Side-chain swaps in a minibinder against antibiotic biosynthesis monooxygenase

Target, antibiotic biosynthesis monooxygenase: MVIVAGHITVNPQQRDSYLAGCVSIVEQARQTDGCLDFAITADLLDSDRVNIFERWESQTAVESFRNSGPSEDQSSAILSASVTEYDIASTRPLTDDGTA

Starting binder: GMAMMFYIAAQVEKQLKKYGDGLSREQRQRAFREALRRVRAFERELRRRAPGLSPRELERAIRREARRIVREVLREIRA

A model of the two together, with the target as the first chain:
Amino acid sequence: MVIVAGHITVNPQQRDSYLAGCVSIVEQARQTDGCLDFAITADLLDSDRVNIFERWESQTAVESFRNSGPSEDQSSAILSASVTEYDIASTRPLTDDGTA
Amino acid sequence: GMAMMFYIAAQVEKQLKKYGDGLSREQRQRAFREALRRVRAFERELRRRAPGLSPRELERAIRREARRIVREVLREIRA
Repeated sequence: MVIVAGHITVNPQQRDSYLAGCVSIVEQARQTDGCLDFAITADLLDSDRVNIFERWESQTAVESFRNSGPSEDQSSAILSASVTEYDIASTRPLTDDGTA
Repeated sequence: GMAMMFYIAAQVEKQLKKYGDGLSREQRQRAFREALRRVRAFERELRRRAPGLSPRELERAIRREARRIVREVLREIRA
């Protein structure tokens, strides 16, 4: 299991437009085999910050998604990034949710 | 796609952390933006010229190119 998590910074006046441009990729990711979770969200405190969280069944799944689809470009909006890929050895659920 | 953009941005930041000592905040942000622009252009051209590359081959080429481009951008900023 692989987690990709962290944040980017954008011009705060462009953050809402940036997030609107992310909707289609979040939809595509959540419909992709091997995607367990995918979220791109505005930070609650820092108006220039966009948080990223992805969870994938395998390294192959994340690499396949990363390299699929057209090369559309919102990269001019990004001012910095702090994103890490984690290879998860084990998990312990904190919630016992039989309904989710 | 956008997932590749985050991967490229992370590779650029990794190289800036390694080679970017002594930059002001503004210089570092300028270096990040210019390097990201150049590596994205490389990725688009590579996909166009070599569409048969595997995901692993593409990512390896991107890692190698990010290192070269960041070092080049830093020399330009420091000149």

All structures and binding effects below were computed, and none was measured experimentally.

The first mutant combined Phe32→Val and Arg33→Leu in the binder's second helix. Phe32 had covered target residues Ile78 through Ala81, while Arg33 touched target Leu79 and hydrogen-bonded to the Ser76 backbone. Predicted binding was on par with the starting design, which remained the baseline. Val32 reached only target Leu79, and Leu33 rested against Ser76 and Leu79, so modest nonpolar contact apparently sufficed here.

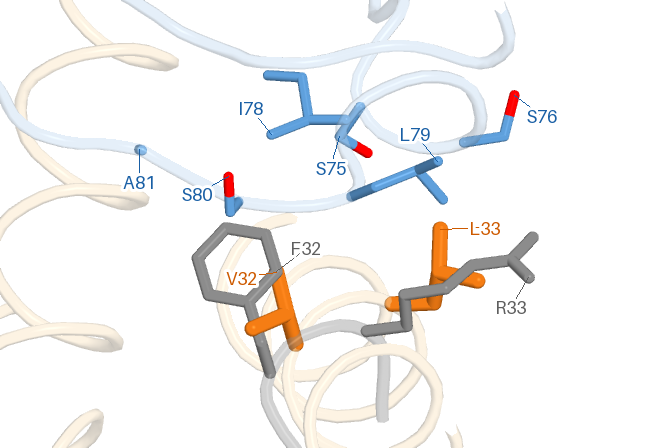
Phe32→Val and Arg33→Leu beside target Ser76 and Ile78 through Ala81, with old side chains gray, new ones orange and target residues blue. These views use one predicted model apiece and draw its polar contacts as dashes; only those that persist from model to model count as bonds in the text.

Tyr7→Trp and Gln29→Arg replaced binder residues lying against target Arg66 and Leu79, respectively. With these in place, computed binding stayed level, and neither was kept. Both partners were unchanged. Tryptophan, like tyrosine, presumably offered the arginine a broad aromatic face.

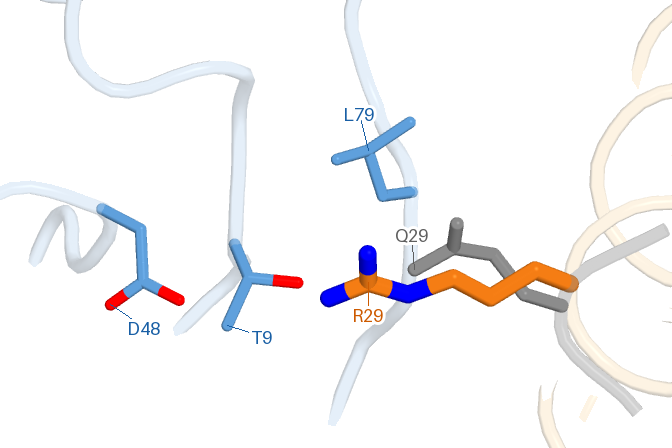
Gln29→Arg with target Thr9, Asp48 and Leu79.

Next came Gly1→Leu, Ala9→Arg and Arg47→Glu. Binder Gly1 had a backbone hydrogen bond to target Pro70, Ala9 grazed target Ala81, and Arg47 bonded to the target's Asn67 backbone. The complex was predicted to form far less readily than the baseline's. No reliable binding arrangement emerged, leaving no contacts to explain the loss.

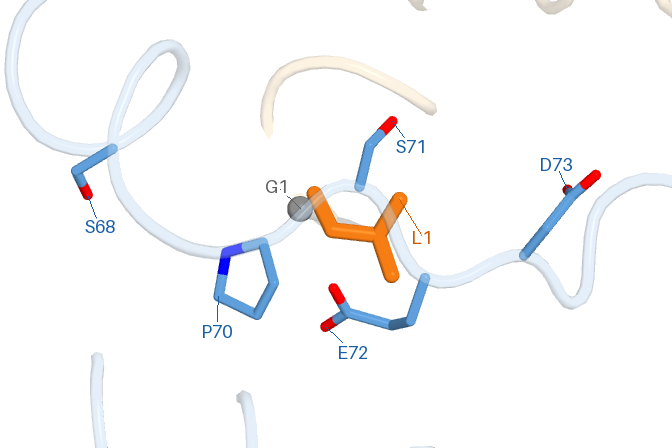
Gly1→Leu, overlaid on the earlier design's pose, near target Ser68 and Pro70 through Asp73.

Gly1→Lys was tried with Glu13→Leu and Glu59→Gln. Besides Gly1's bond to target Pro70, the old contacts included Glu13's hydrogen bond to the target's Ala81 backbone and Glu59's salt bridge to target Arg66, close to the like-charged Glu63. This mutant likely ranked far below the baseline as a binder. Lys1 touched target Ile25 and Pro70, and Gln59 bonded to the target's Glu63 backbone, but all three original polar links vanished, plausibly a costly combination.

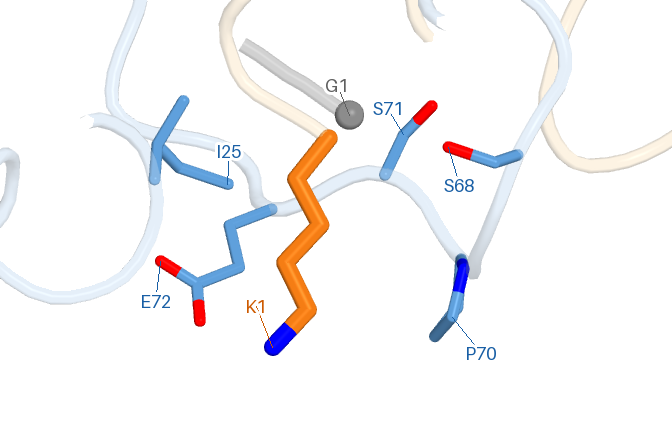
Gly1→Lys near target Ile25, Ser68 and Pro70.

Another mutant carried Met4→Gln, Tyr7→Ser and Arg40→Lys. Binder Met4 and Tyr7 had both leaned on target Arg66, and Arg40 paired with target Asp73. Its predicted binding was weaker than the baseline's. Gln4 and Ser7 still met the arginine, but binder Glu59 lost its salt bridge there, and Lys40 bonded to target Ser71 instead of Asp73. Poorer cover around the target's Arg66 may have contributed.

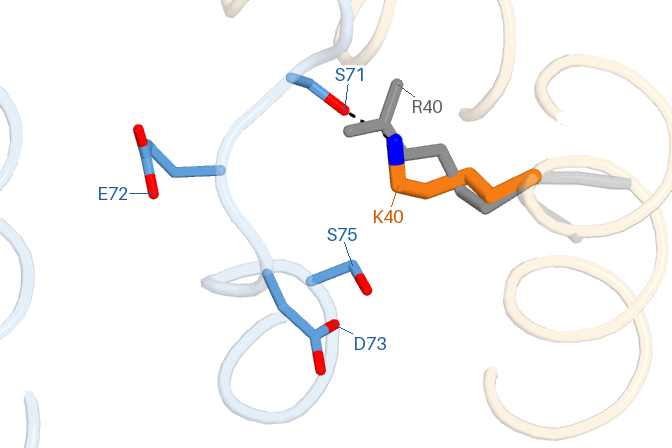
Arg40→Lys beside target Ser71, Glu72 and Asp73.

Gly1→Lys returned alongside Met2→Val, where the binder had met target Pro70 through glycine and Cys22 and Ile25 through methionine. Modelled binding held level, and the baseline stood. Lys1 bonded to target Gln28 and the Gly69 and Pro70 backbone, while Val2 touched target Ile25, Ile40 and Glu72. Binder Glu13 lost its backbone partner. Lysine was therefore tolerable at position 1, at least in this company.

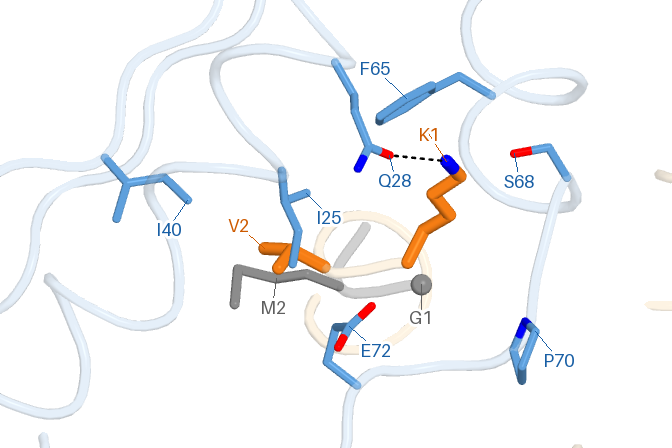
Gly1→Lys and Met2→Val among target Ile25, Gln28, Ile40, Phe65 and Pro70.

Tyr7→Phe removed the hydroxyl from the binder's ring against target Arg66, and Arg44→Leu replaced a residue touching target Ser71 and salt-bridging Asp73. The complex was expected to form about as readily as before, and neither swap was retained. Phe7 kept its contact, whereas Leu44 had no lasting partner. Both the hydroxyl and this salt bridge seemed dispensable.

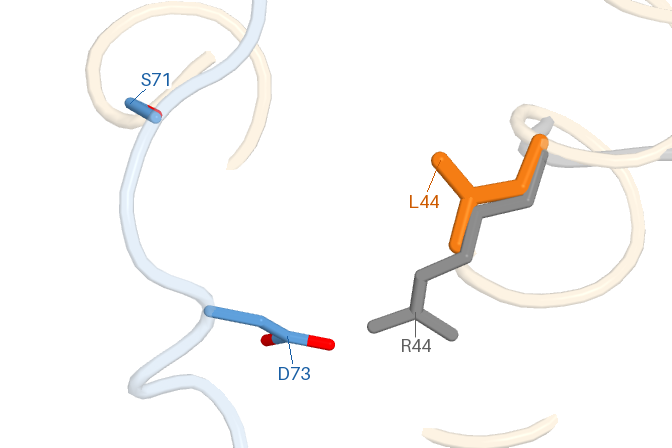
Arg44→Leu near target Ser71 and Asp73.

Met2→Gln and Met5→Leu altered the binder's first helix, where Met2 met target Cys22 and Ile25, and Met5 met Ser75 and Ile78. The mutant ranked above the baseline in predicted binding and replaced it. Gln2 retained only target Ile25, and Leu5 kept both partners. The contacts did not explain the gain, though the less flexible leucine may have settled more easily against nonpolar surface.

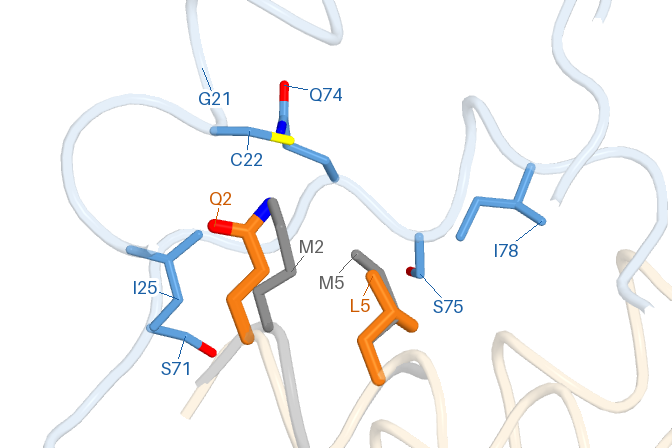
Met2→Gln and Met5→Leu near target Cys22, Ile25, Ser75 and Ile78.

On that baseline came Gly1→Tyr, Pro55→Gln and Leu58→Tyr. Binder Gly1 now only skimmed the target around Ser68, Pro55 touched target Glu63 and Asn67, and Leu58 touched Asn67. Predicted binding matched the baseline's, so the swaps were dropped. Tyr1 made backbone bonds to target Ser68, Gly69 and Pro70, and Gln55 added target Arg66. However, Tyr58 hardly reached Asn67 and binder Arg47 left it, so gains and losses perhaps cancelled.

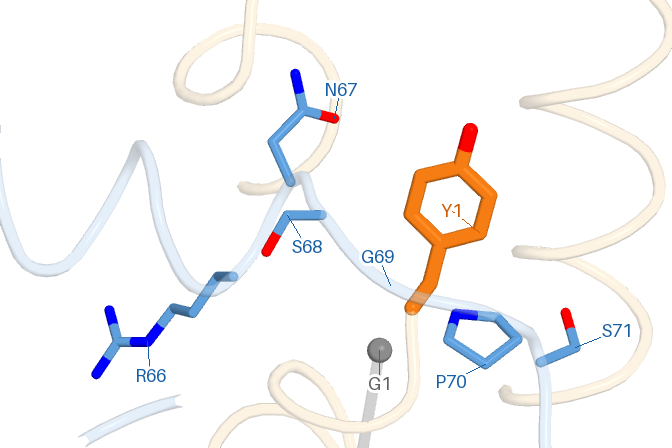
Gly1→Tyr along target Arg66 through Ser71.

Phe6→Tyr was paired with Leu36→Gln. Binder Phe6 had nestled among target Ile8, Ile40 and Ile52, and Leu36 lay against target Ser75. With these swaps, computed binding fell sharply. Tyr6 hydrogen-bonded to target Tyr18 and Gln36 to the Ile78 backbone, but binder Leu5 lost target Ile78 and Glu13 lost Ala81. The new bonds may not have repaid the cost of burying polar groups.

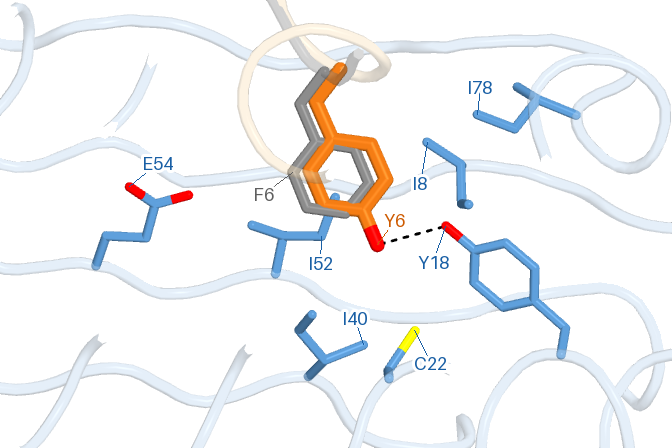
Phe6→Tyr among target Ile8, Tyr18, Ile40, Ile52 and Ile78.

Leu58→Asp and Glu59→Arg changed the binder's third helix, where Leu58 touched target Asn67 and Glu59 paired with target Arg66 near Glu63. The complex was predicted to form less readily. Arg59 bridged to target Glu63 instead, Asp58 scarcely reached Asn67, and binder Pro55 lost Asn67. Relieving the repulsion between glutamates apparently did not offset the surrendered contacts.

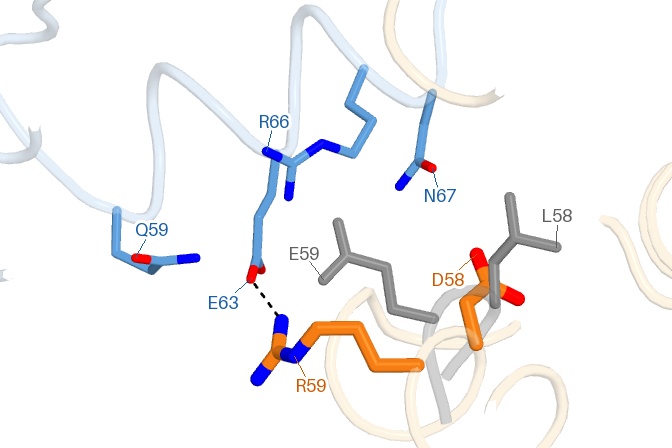
Glu59→Arg and Leu58→Asp facing target Glu63, Arg66 and Asn67.

Phe6→Tyr was then combined with Glu13→Arg and Phe32→Trp. The old binder residues had contacted the target's three isoleucines, its Ala81 backbone and its Ile78 to Ala81 stretch, respectively. This mutant likely bound far more weakly than the baseline. Tyr6 again bonded to target Tyr18 but lost Ile8. Arg13 kept the backbone bond, and Trp32 gained one to target Leu79, from which binder Gln29 and Arg33 withdrew. Tyr6, shared by both setbacks, was the natural suspect, though never tested alone.

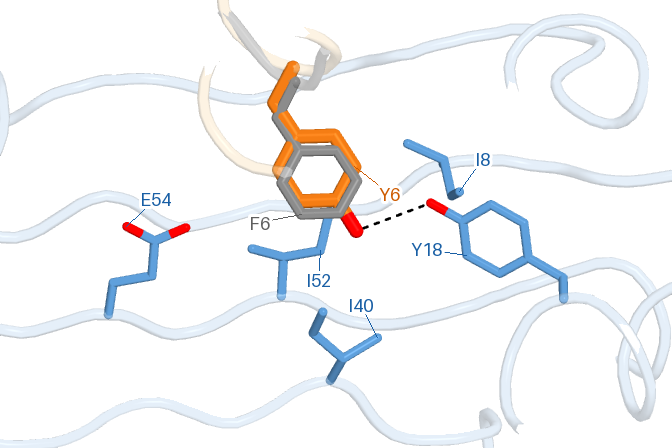
Phe6→Tyr with target Ile8, Tyr18, Ile40, Ile52 and Glu54.

Ala3→Gln, Ala9→Phe and Pro55→His each enlarged a binder residue. Ala3 had sat against target Phe65 and Arg66, Ala9 brushed Ala81, and Pro55 met Glu63 and Asn67. Predicted binding was far weaker than the baseline's. The complex could not be modelled convincingly, so crowding at the alanines was only a conjecture.

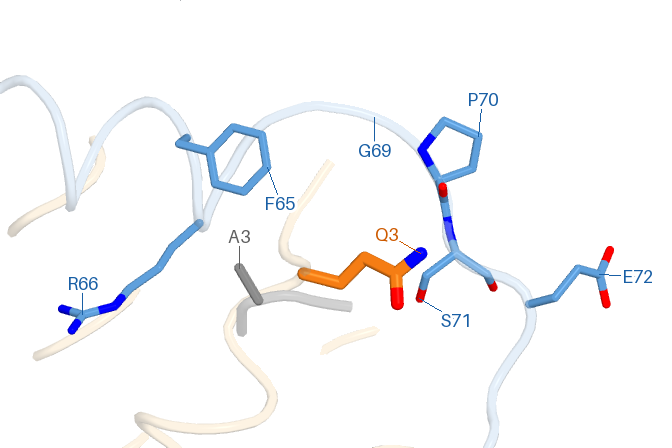
Ala3→Gln, overlaid on the earlier design's pose, near target Phe65, Arg66 and Pro70.

Gly1→Asn and Arg40→Lys replaced the binder glycine skimming the target near Ser68 and the arginine paired with target Asp73. Computed binding rose, and this mutant became the baseline. Asn1 touched target Ile25 and hydrogen-bonded to Ser68 and the backbones of Phe65, Gly69 and Pro70. Lys40 bonded to the target's Glu72 backbone, and Gln2 reached target Cys22. Asparagine's short amide probably helped anchor the binder's tip, although Lys40 may have contributed.

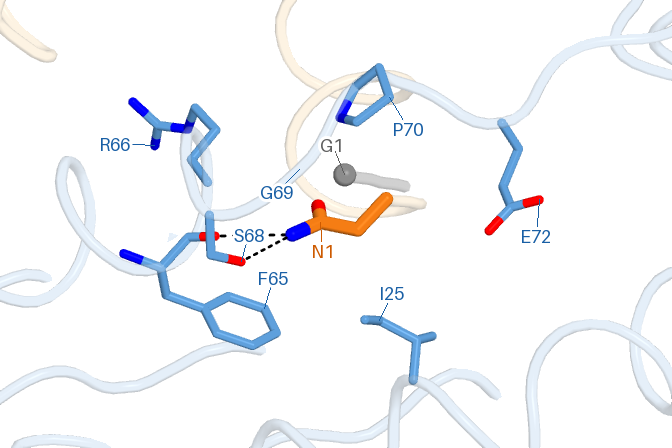
Gly1→Asn among target Ile25, Phe65, Ser68, Gly69 and Pro70.

Leu58→Phe, Glu59→Asp and Glu65→Ala followed. Binder Leu58 now only grazed target Asn67, Glu59 bonded to target Arg66 and Asn67, and Glu65 had no persistent partner. The complex was expected to form more readily, and all three were carried forward. Their contacts stayed essentially the same, while binder Asn1 gained target Arg66 and Lys40 lost its Glu72 bond. These shifts offered no clear explanation.

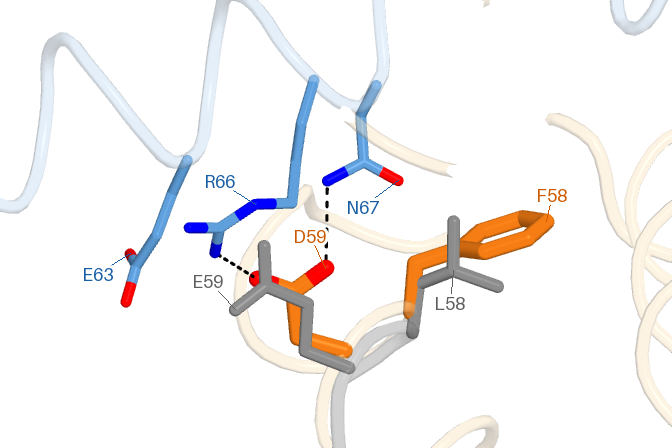
Glu59→Asp and Leu58→Phe beside target Glu63, Arg66 and Asn67.

Tyr7→His and Arg56→Pro changed the binder's ring against target Arg66 and a residue just brushing target Glu63. The mutant ranked below the baseline in predicted binding. Both contacts persisted, but binder Pro55 lost target Asn67. The smaller, more polar ring may have suited arginine less well, or the added proline may have disturbed the third helix.

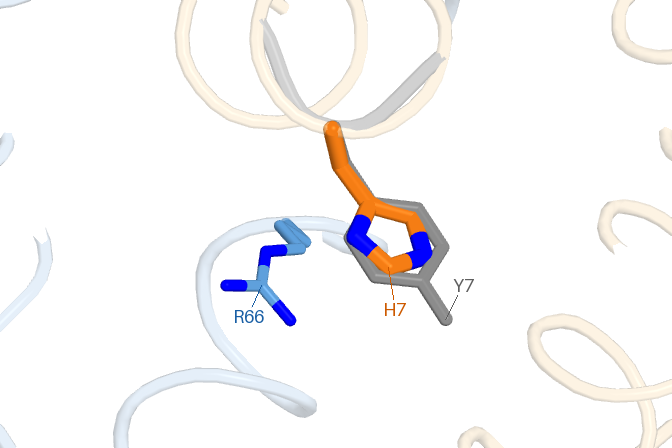
Tyr7→His against target Arg66.

Tyr7→Glu and Phe32→His replaced the binder rings lying against target Arg66 and against Ile78, Leu79 and Ser80. Modelled binding was far weaker than the baseline's. Glu7 formed a salt bridge with target Arg66, yet binder Ala3 lost that residue, and His32 lost target Ile78. Since Val32 had given up Ile78 without evident harm, added polarity at either position seemed the likelier cause.

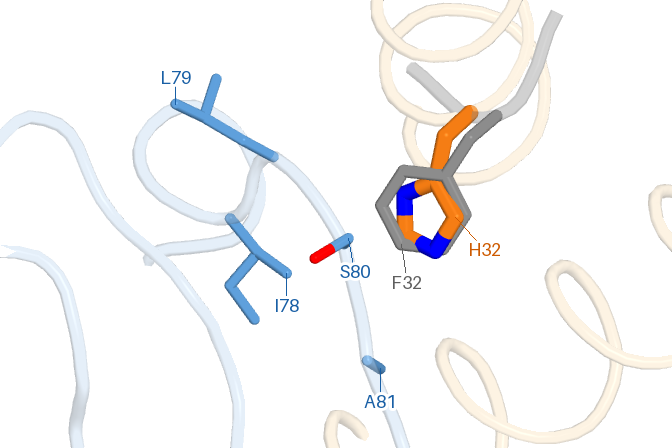
Phe32→His beside target Ile78 through Ala81.

The best design carried Gly1→Asn, Met2→Gln, Met5→Leu, Arg40→Lys, Leu58→Phe, Glu59→Asp and Glu65→Ala, and its predicted binding far exceeded the starting design's.

Final binder: NQAMLFYIAAQVEKQLKKYGDGLSREQRQRAFREALRRVKAFERELRRRAPGLSPREFDRAIRRAARRIVREVLREIRA

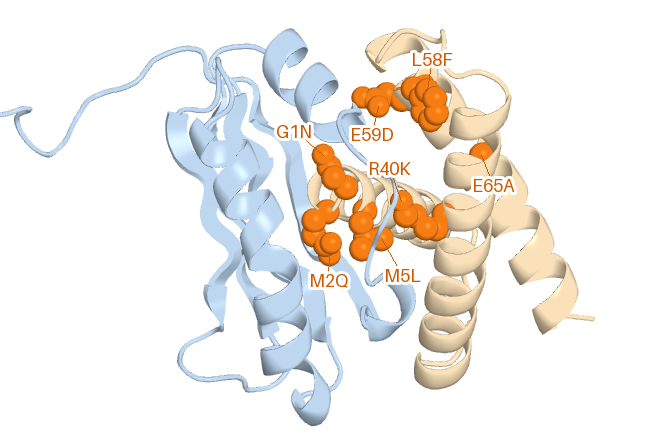
The final complex, with the target pale blue, the binder pale orange and side chains differing from the start as orange spheres.

Overall, the predictions favored a nonpolar center, with binder Phe6 among target Ile8, Ile40 and Ile52, and Leu5, Phe32 and Leu36 around target Ile78. Around it they favored hydrogen-bonding residues at binder positions 1 and 2, with Asn1 holding the target's Phe65 to Pro70 stretch and Gln2 reaching Tyr18 in the final model. Target Arg66 was best served by a large aromatic at binder position 7 and an acid at 59, while Lys40 and Arg44 complemented target Asp73.

The predictions argued against tyrosine at binder position 6, bulk at 3 or 9, small or charged replacements at 7, and loss of the acid at 59. Because swaps always came in groups, these preferences remained inferences, and a new hydrogen bond or salt bridge did not by itself signal stronger predicted binding.